# Side chains at the interface of a nanobody and CutA

The target was the divalent-cation tolerance protein CutA from Shewanella: MQNKLLLVITTLPSKESATELAKELIEKKLAACIQISAPVCSIYLWQDKVCEEQEYQLQIKCTQACYSVLEQTISQRHPYQVPEIIAIAINDGLPEYINWVNEVTST

The starting nanobody, numbered sequentially along its chain, was: QVQLVESGGGLVQAGGSLRLSCGASGTLASFNLVGWYRQASGKQRELVASITRNGYEYYADSVKGRFTISRDNAKNTVYLQMNSLKPEDTAVYYCKALSAEFRPSEDYWGQGTQVTVSS

Predicted complex (target, then binder):
């Protein structure tokens, strides 16, 4: 049965931590491919003040089958207490690419 | 208000070792991320190593295999063991502690400790 593909997004405070987490997820076959963004500016409220922080976004291509282990691995490594870990379903894609993602990730 | 104090810097010959210590007025284990940064003269401050509340460690590529970060909660101290030191490791080393429940909210820096590696 073909697994549904997911784009999972998480955001880290440094390029070094983003790179190390990305490598671990790939090595464990929890994701097929991960892009690390250029620095982004994150804007949010904390204690009624607008904060501006530089962060690095991971764009993780994986499968629904890997998601729970992927989420747990990210949560355990991530420096934030309640990190951003969100998934977007991928409805369509190039068939050979979809097949590759399923082929290189574990079940 | 949390105060961080670094110690253990000094002058060392290339190939030598030093261990830096970072202590705090509050509990270091309560921070989401504690790390070491360095700033060489005329350069931007850069991350060297960091350790998360759960014990996960991150390293800059330039120090992998030579430096080790560790935490001793009983002593309320985070260490940076620096081995195989090179002249390019010469810098002021700073300890940083970060609170980040959902995203970064508070950070604290130490005053820095000088490390000088002679050739």
């Amino acid at each position: 049965m073909q697994n549904k593909l997911l784009l999972v997004i998480t955001t880290l405070p440094s390029k070094e931590s983003a790179t190390e987490l990305a490598k671990e997820l790939i090595e464990k076959k929890l994701a097929a491919c991960i892009q690390i963004s250029a620095p982004v500016c994150s804007i949010y409220l904390w204690q009624d003040k607008v904060c501006e922080e530089q962060e690095y976004q991971l764009q993780i291509k994986c499968t629904q089958a890997c998601y729970s282990v992927l989420e747990q691995t990210i949560s355990q490594r991530h420096p934030y207490q309640v990190p951003e870990i969100i998934a977007i379903a991928i409805n369509d894609g190039l068939p050979e690419y979809i097949n590759w993602v399923n082929e290189v990730t574990s079940t | 208000q949390v105060q961080l104090v670094e110690s253990g810097g000094g002058l060392v010959q290339a190939g030598g070792s030093l261990r830096l210590s970072c202590g705090a007025s509050g509990t270091l284990a309560s921070f989401n991320l504690v790390g070491w940064y360095r700033q060489a003269s005329g350069k931007q401050r850069e991350l060297v190593a960091s350790i998360t509340r759960n014990g996960y460690e991150y390293y800059a590529d330039s120090v992998k295999g030579r430096f080790t970060i560790s935490r001793d909660n009983a002593k309320n101290t985070v260490y940076l063991q620096m081995n195989s030191l090179k002249p390019e490791d010469t810098a002021v080393y700073y300890c940083k502690a970060l609170s980040a429940e959902f995203r970064p909210s508070e950070d604290y820096w130490g005053q820095g400790t000088q490390v000088t590696v002679s050739s």

All structures and outcomes described here were computed, and none was measured experimentally.

## CDR3 and the CDR2 tyrosines

The first step made the substitution S105R in the binder's CDR3 loop, where serine had rested against the target's W46. Predicted binding fell steeply. The variant could not be placed on CutA with confidence, so there were no new contacts to inspect. A long, charged arginine may have fitted poorly where a small residue had met the tryptophan ring.

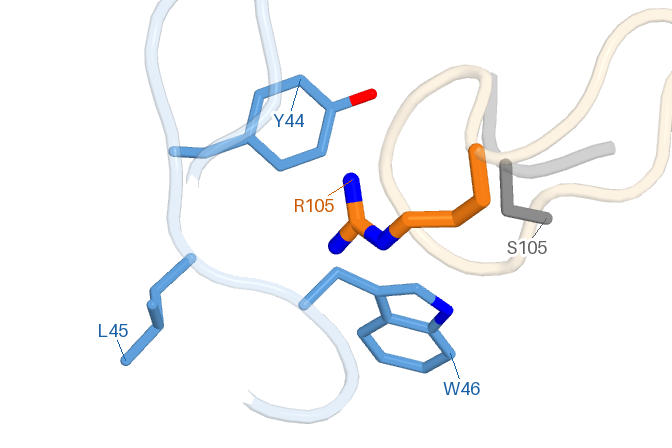
S105R beside target Y44, L45 and W46, with the old side chain in gray, the new one in orange and the target's residues in blue. These views use one predicted model apiece and draw its polar contacts as dashes; a bond that most other predictions lack is treated as absent in the text.

The next step paired Y56R in CDR2 with F102L in CDR3. Y56 had hydrogen-bonded to target E24 and lain against target R77, while F102 had touched target V82. Compared with the starting design, the variant was predicted to bind far more weakly. Its pose was uncertain. An arginine next to R77 might have been repelled, but the loss of either aromatic ring could also have been responsible.

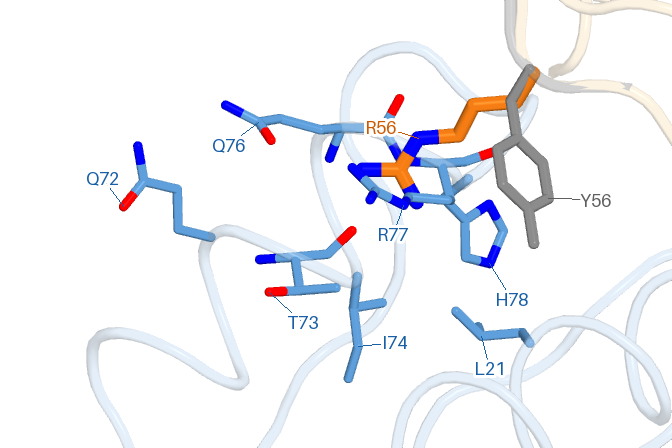
Y56R laid onto the earlier design's pose, near target L21, Q76, R77 and H78.

P104Y replaced a CDR3 proline that had nestled against target E53 and Y80, its backbone hydrogen-bonded to target Y44. Against CutA, this variant performed far worse in the model than the starting design. No reliable pose emerged; perhaps a broad, rigid ring was hard to accommodate among those neighbors.

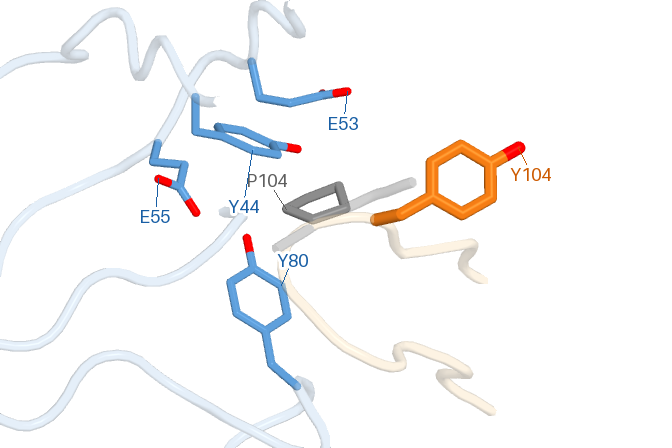
P104Y among target Y44, E53, E55 and Y80.

R103D reversed the charge of the adjacent binder residue, which had lain along target Y44 and E55 and formed salt bridges with target E55 and E84. According to the structural model, the substitution greatly decreased binding. It left no trustworthy pose, plausibly because aspartate brought negative charge to an already acidic site. The starting design remained the best design so far.

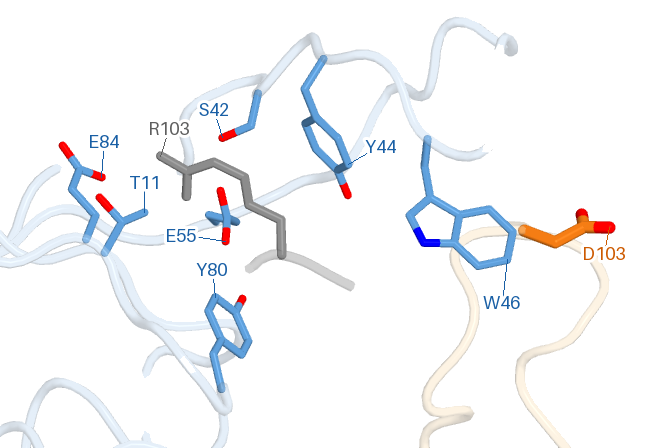
R103D laid onto the earlier design's pose, near target Y44, E55, Y80 and E84.

Y58R in CDR2 was then combined with P104R in CDR3. Y58 had contacted target S17 and E20 and hydrogen-bonded to the backbone of target R77, while P104 had sat by target Y44, E53 and Y80. With this pair, predicted binding went up, and both substitutions were carried forward.

R58 formed salt bridges with target E20 and E24, which lie a turn apart on a helix. R104 kept the backbone hydrogen bond to Y44 and the contact with E53. The whole pose also shifted: binder Y37 gained a hydrogen bond to target E16, and binder E101 gained one to target W46. Binder L47 and T52 left target E16 and P79, respectively, and binder D61 no longer sat near the like-charged E20. Better charge matching was a likely reason for the gain, though this step could not divide the credit between the arginines.

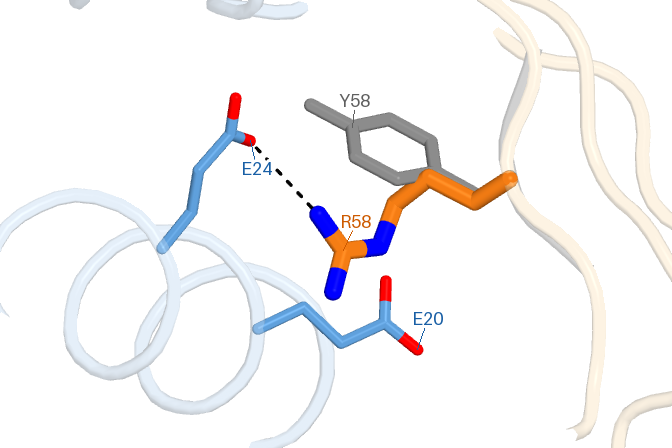
Y58R with target E20 and E24, the old binder laid onto the new pose.

## Around the target's Y44, W46 and P79

E101K and R104D reversed two CDR3 charges together. In the shifted pose, E101 had leaned on target W46 and hydrogen-bonded to both it and target Q47, while R104 had met target Y44 and E53. Set beside the best design so far, the variant was expected to bind much more weakly. The model settled on no dependable arrangement. Aspartate near E53 could have been repelled, and lysine could not accept hydrogen bonds as glutamate does, so either change may have contributed.

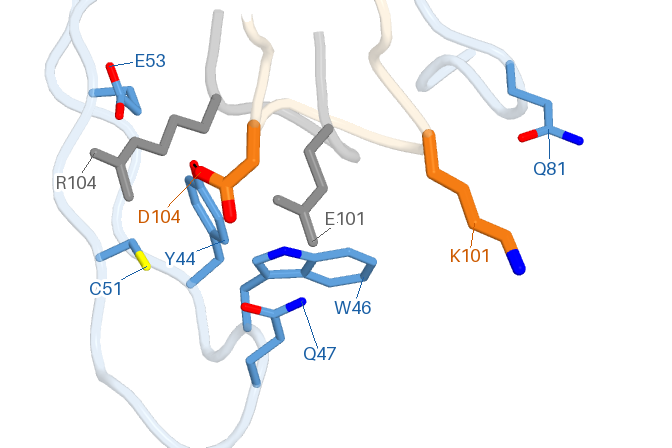
R104D and E101K near target Y44, W46, Q47 and E53.

F102L was next tried alone, at a point when the binder's phenylalanine lay against target Y44 and W46. The variant performed far worse in the prediction than the best design so far. Its placement was unresolved. Because leucine is also hydrophobic, the result suggested that this position needed the broad, flat face of a ring against the target's aromatic side chains.

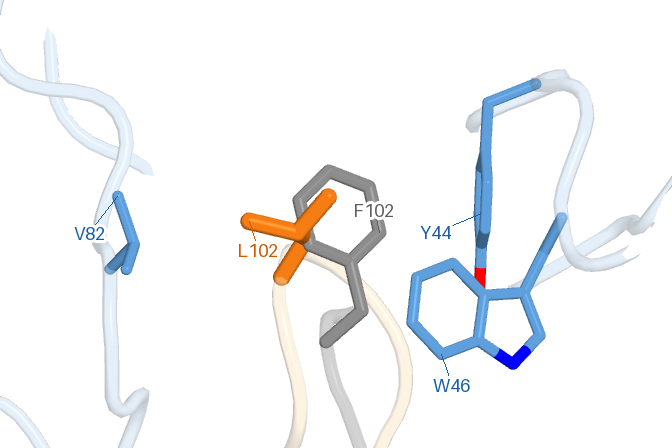
F102L beside target Y44, W46 and V82.

Another step joined N32R in CDR1 with S105G in CDR3. N32 had touched target P79 and hydrogen-bonded to its backbone, whereas S105 had only grazed target P13. In the structural model, the pair sharply decreased binding. No convincing complex was found. Arginine may have been too long for the short reach to P79, or glycine may have loosened CDR3; the two effects could not be separated.

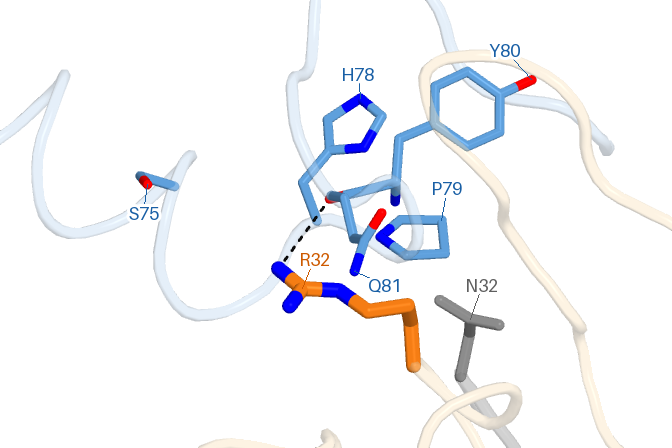
N32R near target H78, P79, Y80 and Q81.

## CDR3 and the target's acidic patches

R103K exchanged one positive side chain for another. The binder's arginine had hydrogen-bonded to target T11, rested against target Y44, E55 and Y80, and paired its charge with E55 and E84. Predicted binding dropped a long way, and the lysine variant had no reliable pose. Charge alone therefore seemed insufficient. Arginine ends in a flat guanidinium group that can donate hydrogen bonds in several directions and lie against aromatic rings, a combination that lysine's amine cannot reproduce.

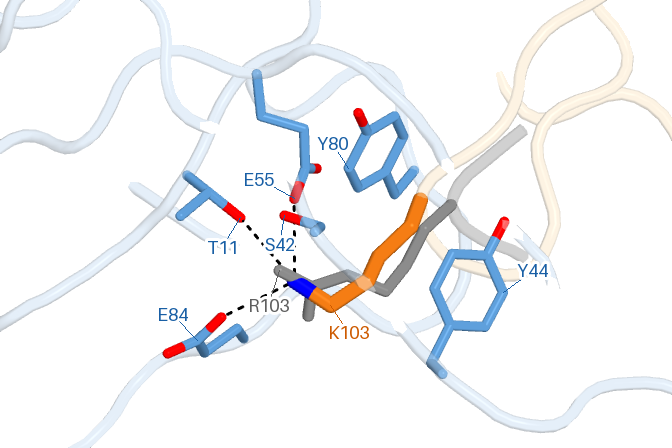
R103K among target T11, Y44, E55, Y80 and E84.

R104L put a hydrophobic residue in place of the binder arginine that had touched target E53 and bonded through its backbone to target Y44. Relative to the best design so far, the variant was predicted to bind more weakly. Leucine preserved both contacts. Elsewhere, binder R53 gained contacts with target Y80 and Q81, and binder E101 lost its hydrogen bond to target W46. The decline may have reflected that lost bond or the removal of positive charge beside E53.

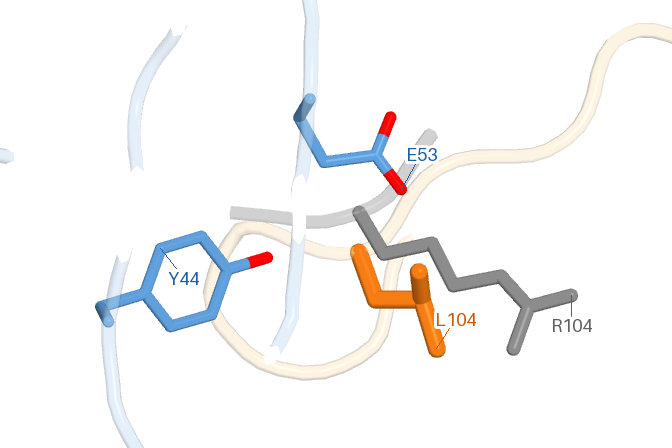
R104L beside target Y44 and E53.

F102Y added a hydroxyl to the binder ring that had lain against target Y44 and W46. In the model, this variant performed about on par with the best design so far, and phenylalanine was retained. Tyrosine met the same aromatic partners, supporting the idea that the ring was what mattered. Binder L98 lost its contact with target P13, and the hydrogen bonds from binder E101 to target Q47 and from the R104 backbone to Y44 disappeared, all without an evident net cost.

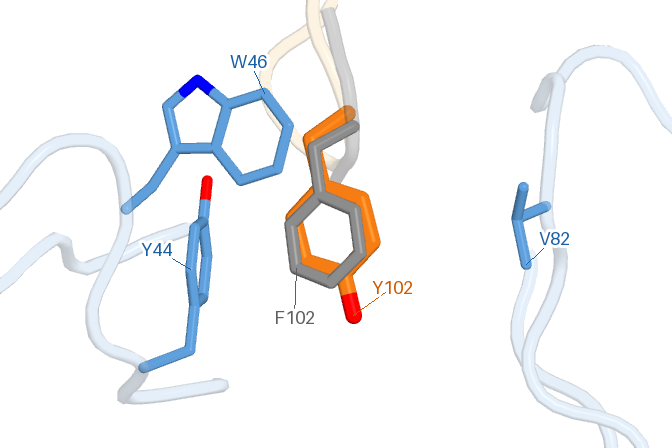
F102Y beside target Y44, W46 and V82.

R104K placed lysine at the binder position next to target E53 and Y44. According to the structural model, binding was essentially unaffected, and arginine stayed. Lysine still touched E53, although its backbone bond to Y44 was absent, as was the bond between binder E101 and target Q47. Position 104 apparently accepted either positive side chain, whereas position 103 seemed to depend on arginine's particular shape.

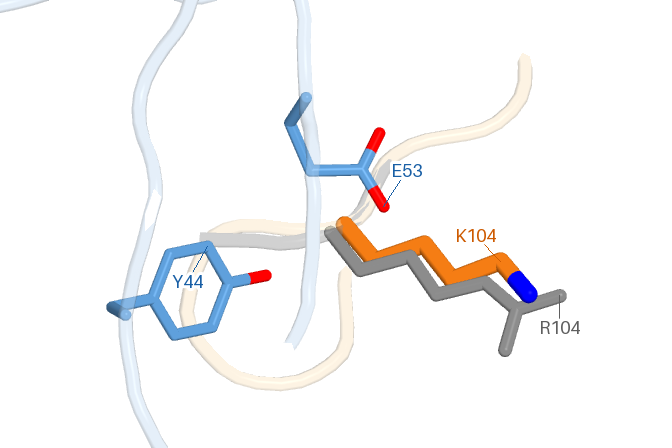
R104K beside target Y44 and E53.

R58Q and R103Q made two binder arginines neutral while keeping them polar. R58 had formed salt bridges with target E20 and E24, and R103 with target E55 and E84. Computed binding went down sharply, and the variant could not be positioned with any certainty. Glutamine cannot form salt bridges, so both acidic patches presumably lost their partners. Given the sensitivity of position 103, the result said little about R58 by itself.

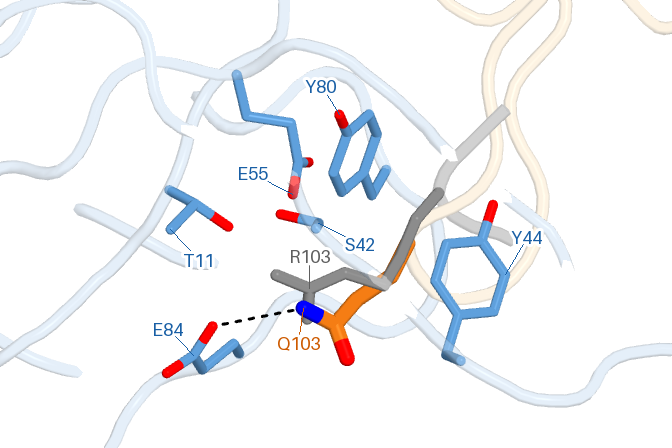
R103Q among target T11, Y44, E55, Y80 and E84.

## CDR2 and the target's Q76 to Q81 stretch

R53F changed a CDR2 arginine that had only brushed target Q81. Compared with the best design so far, the variant was predicted to bind more tightly, and the substitution was carried forward. The new ring settled against target P79, Y80 and Q81, while binder R104 lost its backbone hydrogen bond to target Y44. Proline and tyrosine offer nonpolar surface, which phenylalanine probably covered better than a flexible, charged side chain had.

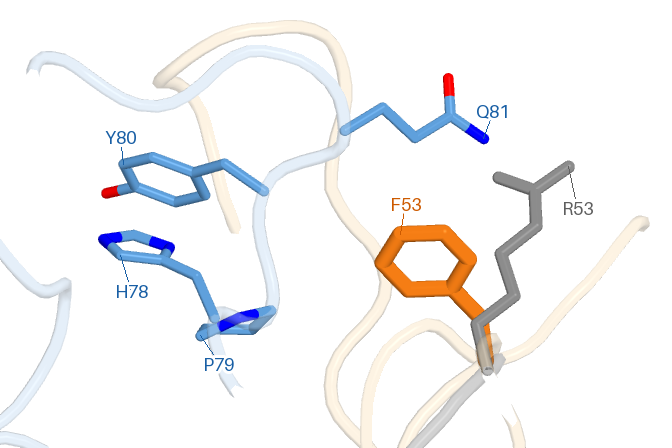
R53F near target H78, P79, Y80 and Q81.

F53K and R58I followed together. Binder F53 had covered target P79 through Q81, and binder R58, in this design, had touched target E20 and formed a salt bridge with target E24. Against CutA, the variant was predicted to perform far worse than the best design so far. It yielded no credible pose. The pair put a charge by a largely nonpolar patch and a hydrophobic group by an acidic one, and either mismatch might have explained the loss.

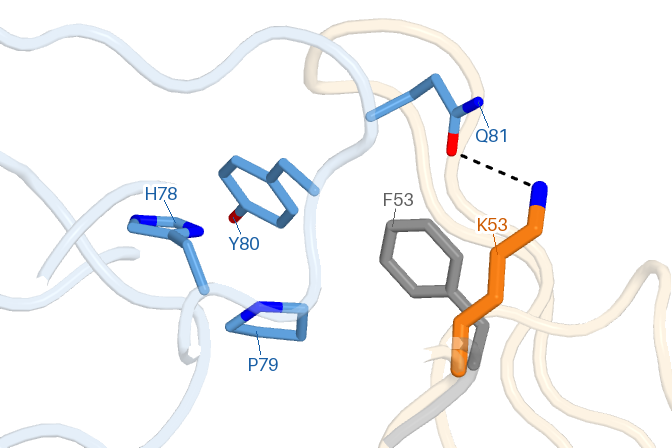
F53K near target H78, P79, Y80 and Q81.

Y56G removed the binder side chain that had hydrogen-bonded to target E24 and leaned on target R77. The structural model indicated a large decrease in binding. G56 made a backbone hydrogen bond to target Q76, and binder L33, T52 and E57 picked up contacts with target P79, Q76 and R77, respectively. However, binder F53 came away from target P79 and Y80, and binder Y37 lost its bond to target E16. Beyond making its own contacts, the tyrosine may have held CDR2 in a position that served the rest of the interface.

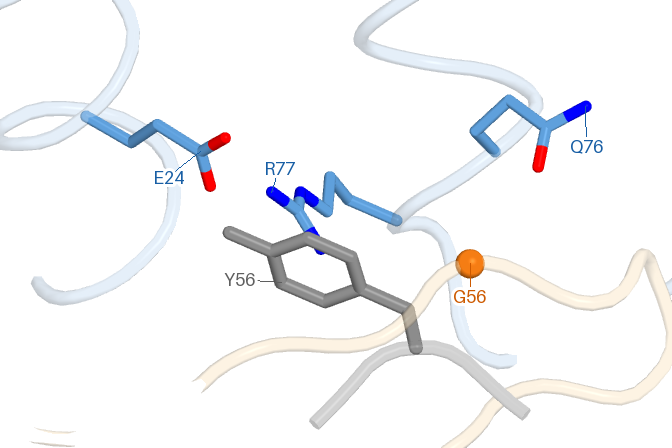
Y56G beside target E24, Q76 and R77.

## CDR3 positions 102 and 103, and CDR2 position 52

F102L was combined with R103E. Binder F102 had rested on target Y44 and W46, and binder R103 had reached target T11, Y44, Y80 and the acidic E55 and E84. Predicted binding fell heavily, with no well-defined pose. This agreed with the earlier single substitutions at these positions: losing the ring and placing an acid among acids were both likely to be costly, although their shares were unknown.

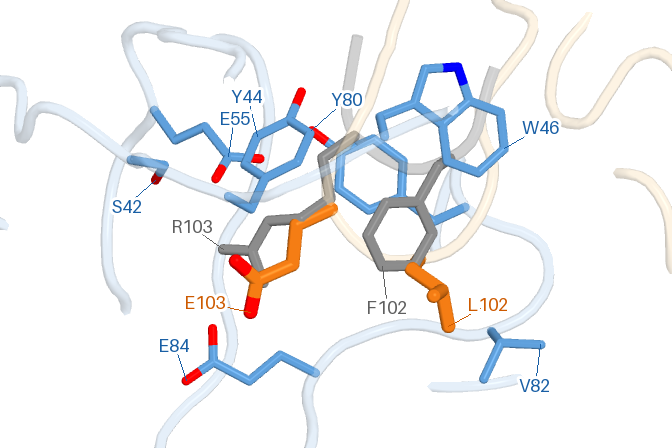
R103E and F102L near target Y44, W46, E55, V82 and E84.

T52N altered a CDR2 threonine that had made only glancing contact with target Q76 and R77. Next to the best design so far, the variant was expected to bind more tightly, and it was kept. Asparagine hydrogen-bonded to the backbone of both target residues, while binder L98 lost its contact with target P13. The amide extends farther than threonine's hydroxyl, which probably brought the target's main chain within reach.

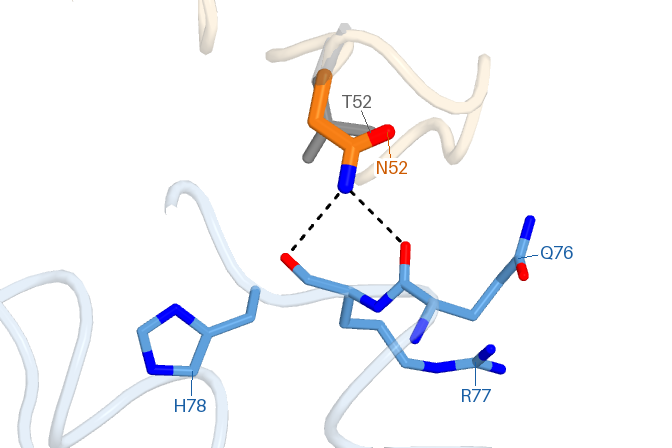
T52N beside target Q76, R77 and H78.

## The whole interface

The best design overall carried T52N, R53F, Y58R and P104R. It was predicted to bind far better than the starting nanobody, with moderate confidence in the modelled interface.

Its sequence was: QVQLVESGGGLVQAGGSLRLSCGASGTLASFNLVGWYRQASGKQRELVASINFNGYERYADSVKGRFTISRDNAKNTVYLQMNSLKPEDTAVYYCKALSAEFRRSEDYWGQGTQVTVSS

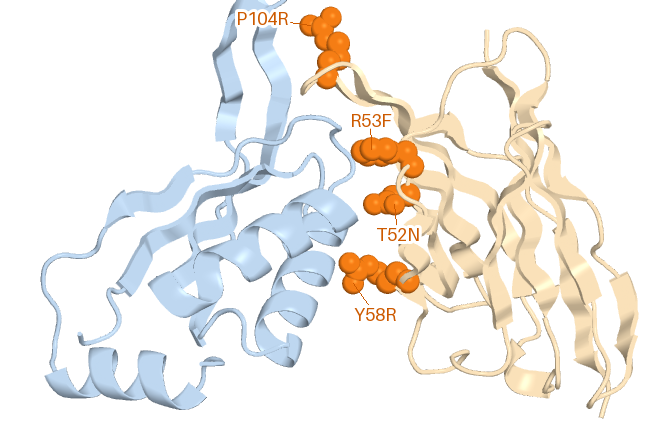
The final complex, with CutA in pale blue, the nanobody in pale orange and the side chains changed by T52N, R53F, Y58R and P104R as orange spheres.

The predictions favored a binder that met CutA's acidic patches with positive charge. The clearest case was arginine at binder position 103, facing target E55 and E84, where even lysine was a poor replacement. Position 104, beside target E53, took arginine or lysine about equally well. Arginine at 58 complemented target E20 and E24, although its contribution was never isolated.

They also favored aromatic rings at particular binder positions: phenylalanine or tyrosine at 102 against target Y44 and W46, phenylalanine at 53 over target P79 to Q81, and tyrosine at 56 by target E24 and R77. Asparagine at 52 suited the backbone of target Q76 and R77. Binder N32, Y37, N54 and E101 supplied further modelled hydrogen bonds, but none of them was changed alone.

The predictions argued against replacing binder R103, removing the ring at 56 or 102, or putting leucine at 104 or acidic residues opposite the target's glutamates. In the starting pose, tyrosine at 104 and arginine at 105 were also strongly disfavored. The single substitutions that improved predicted binding, at 52 and 53, both replaced a residue that scarcely reached CutA with one whose chemistry matched the nearby surface.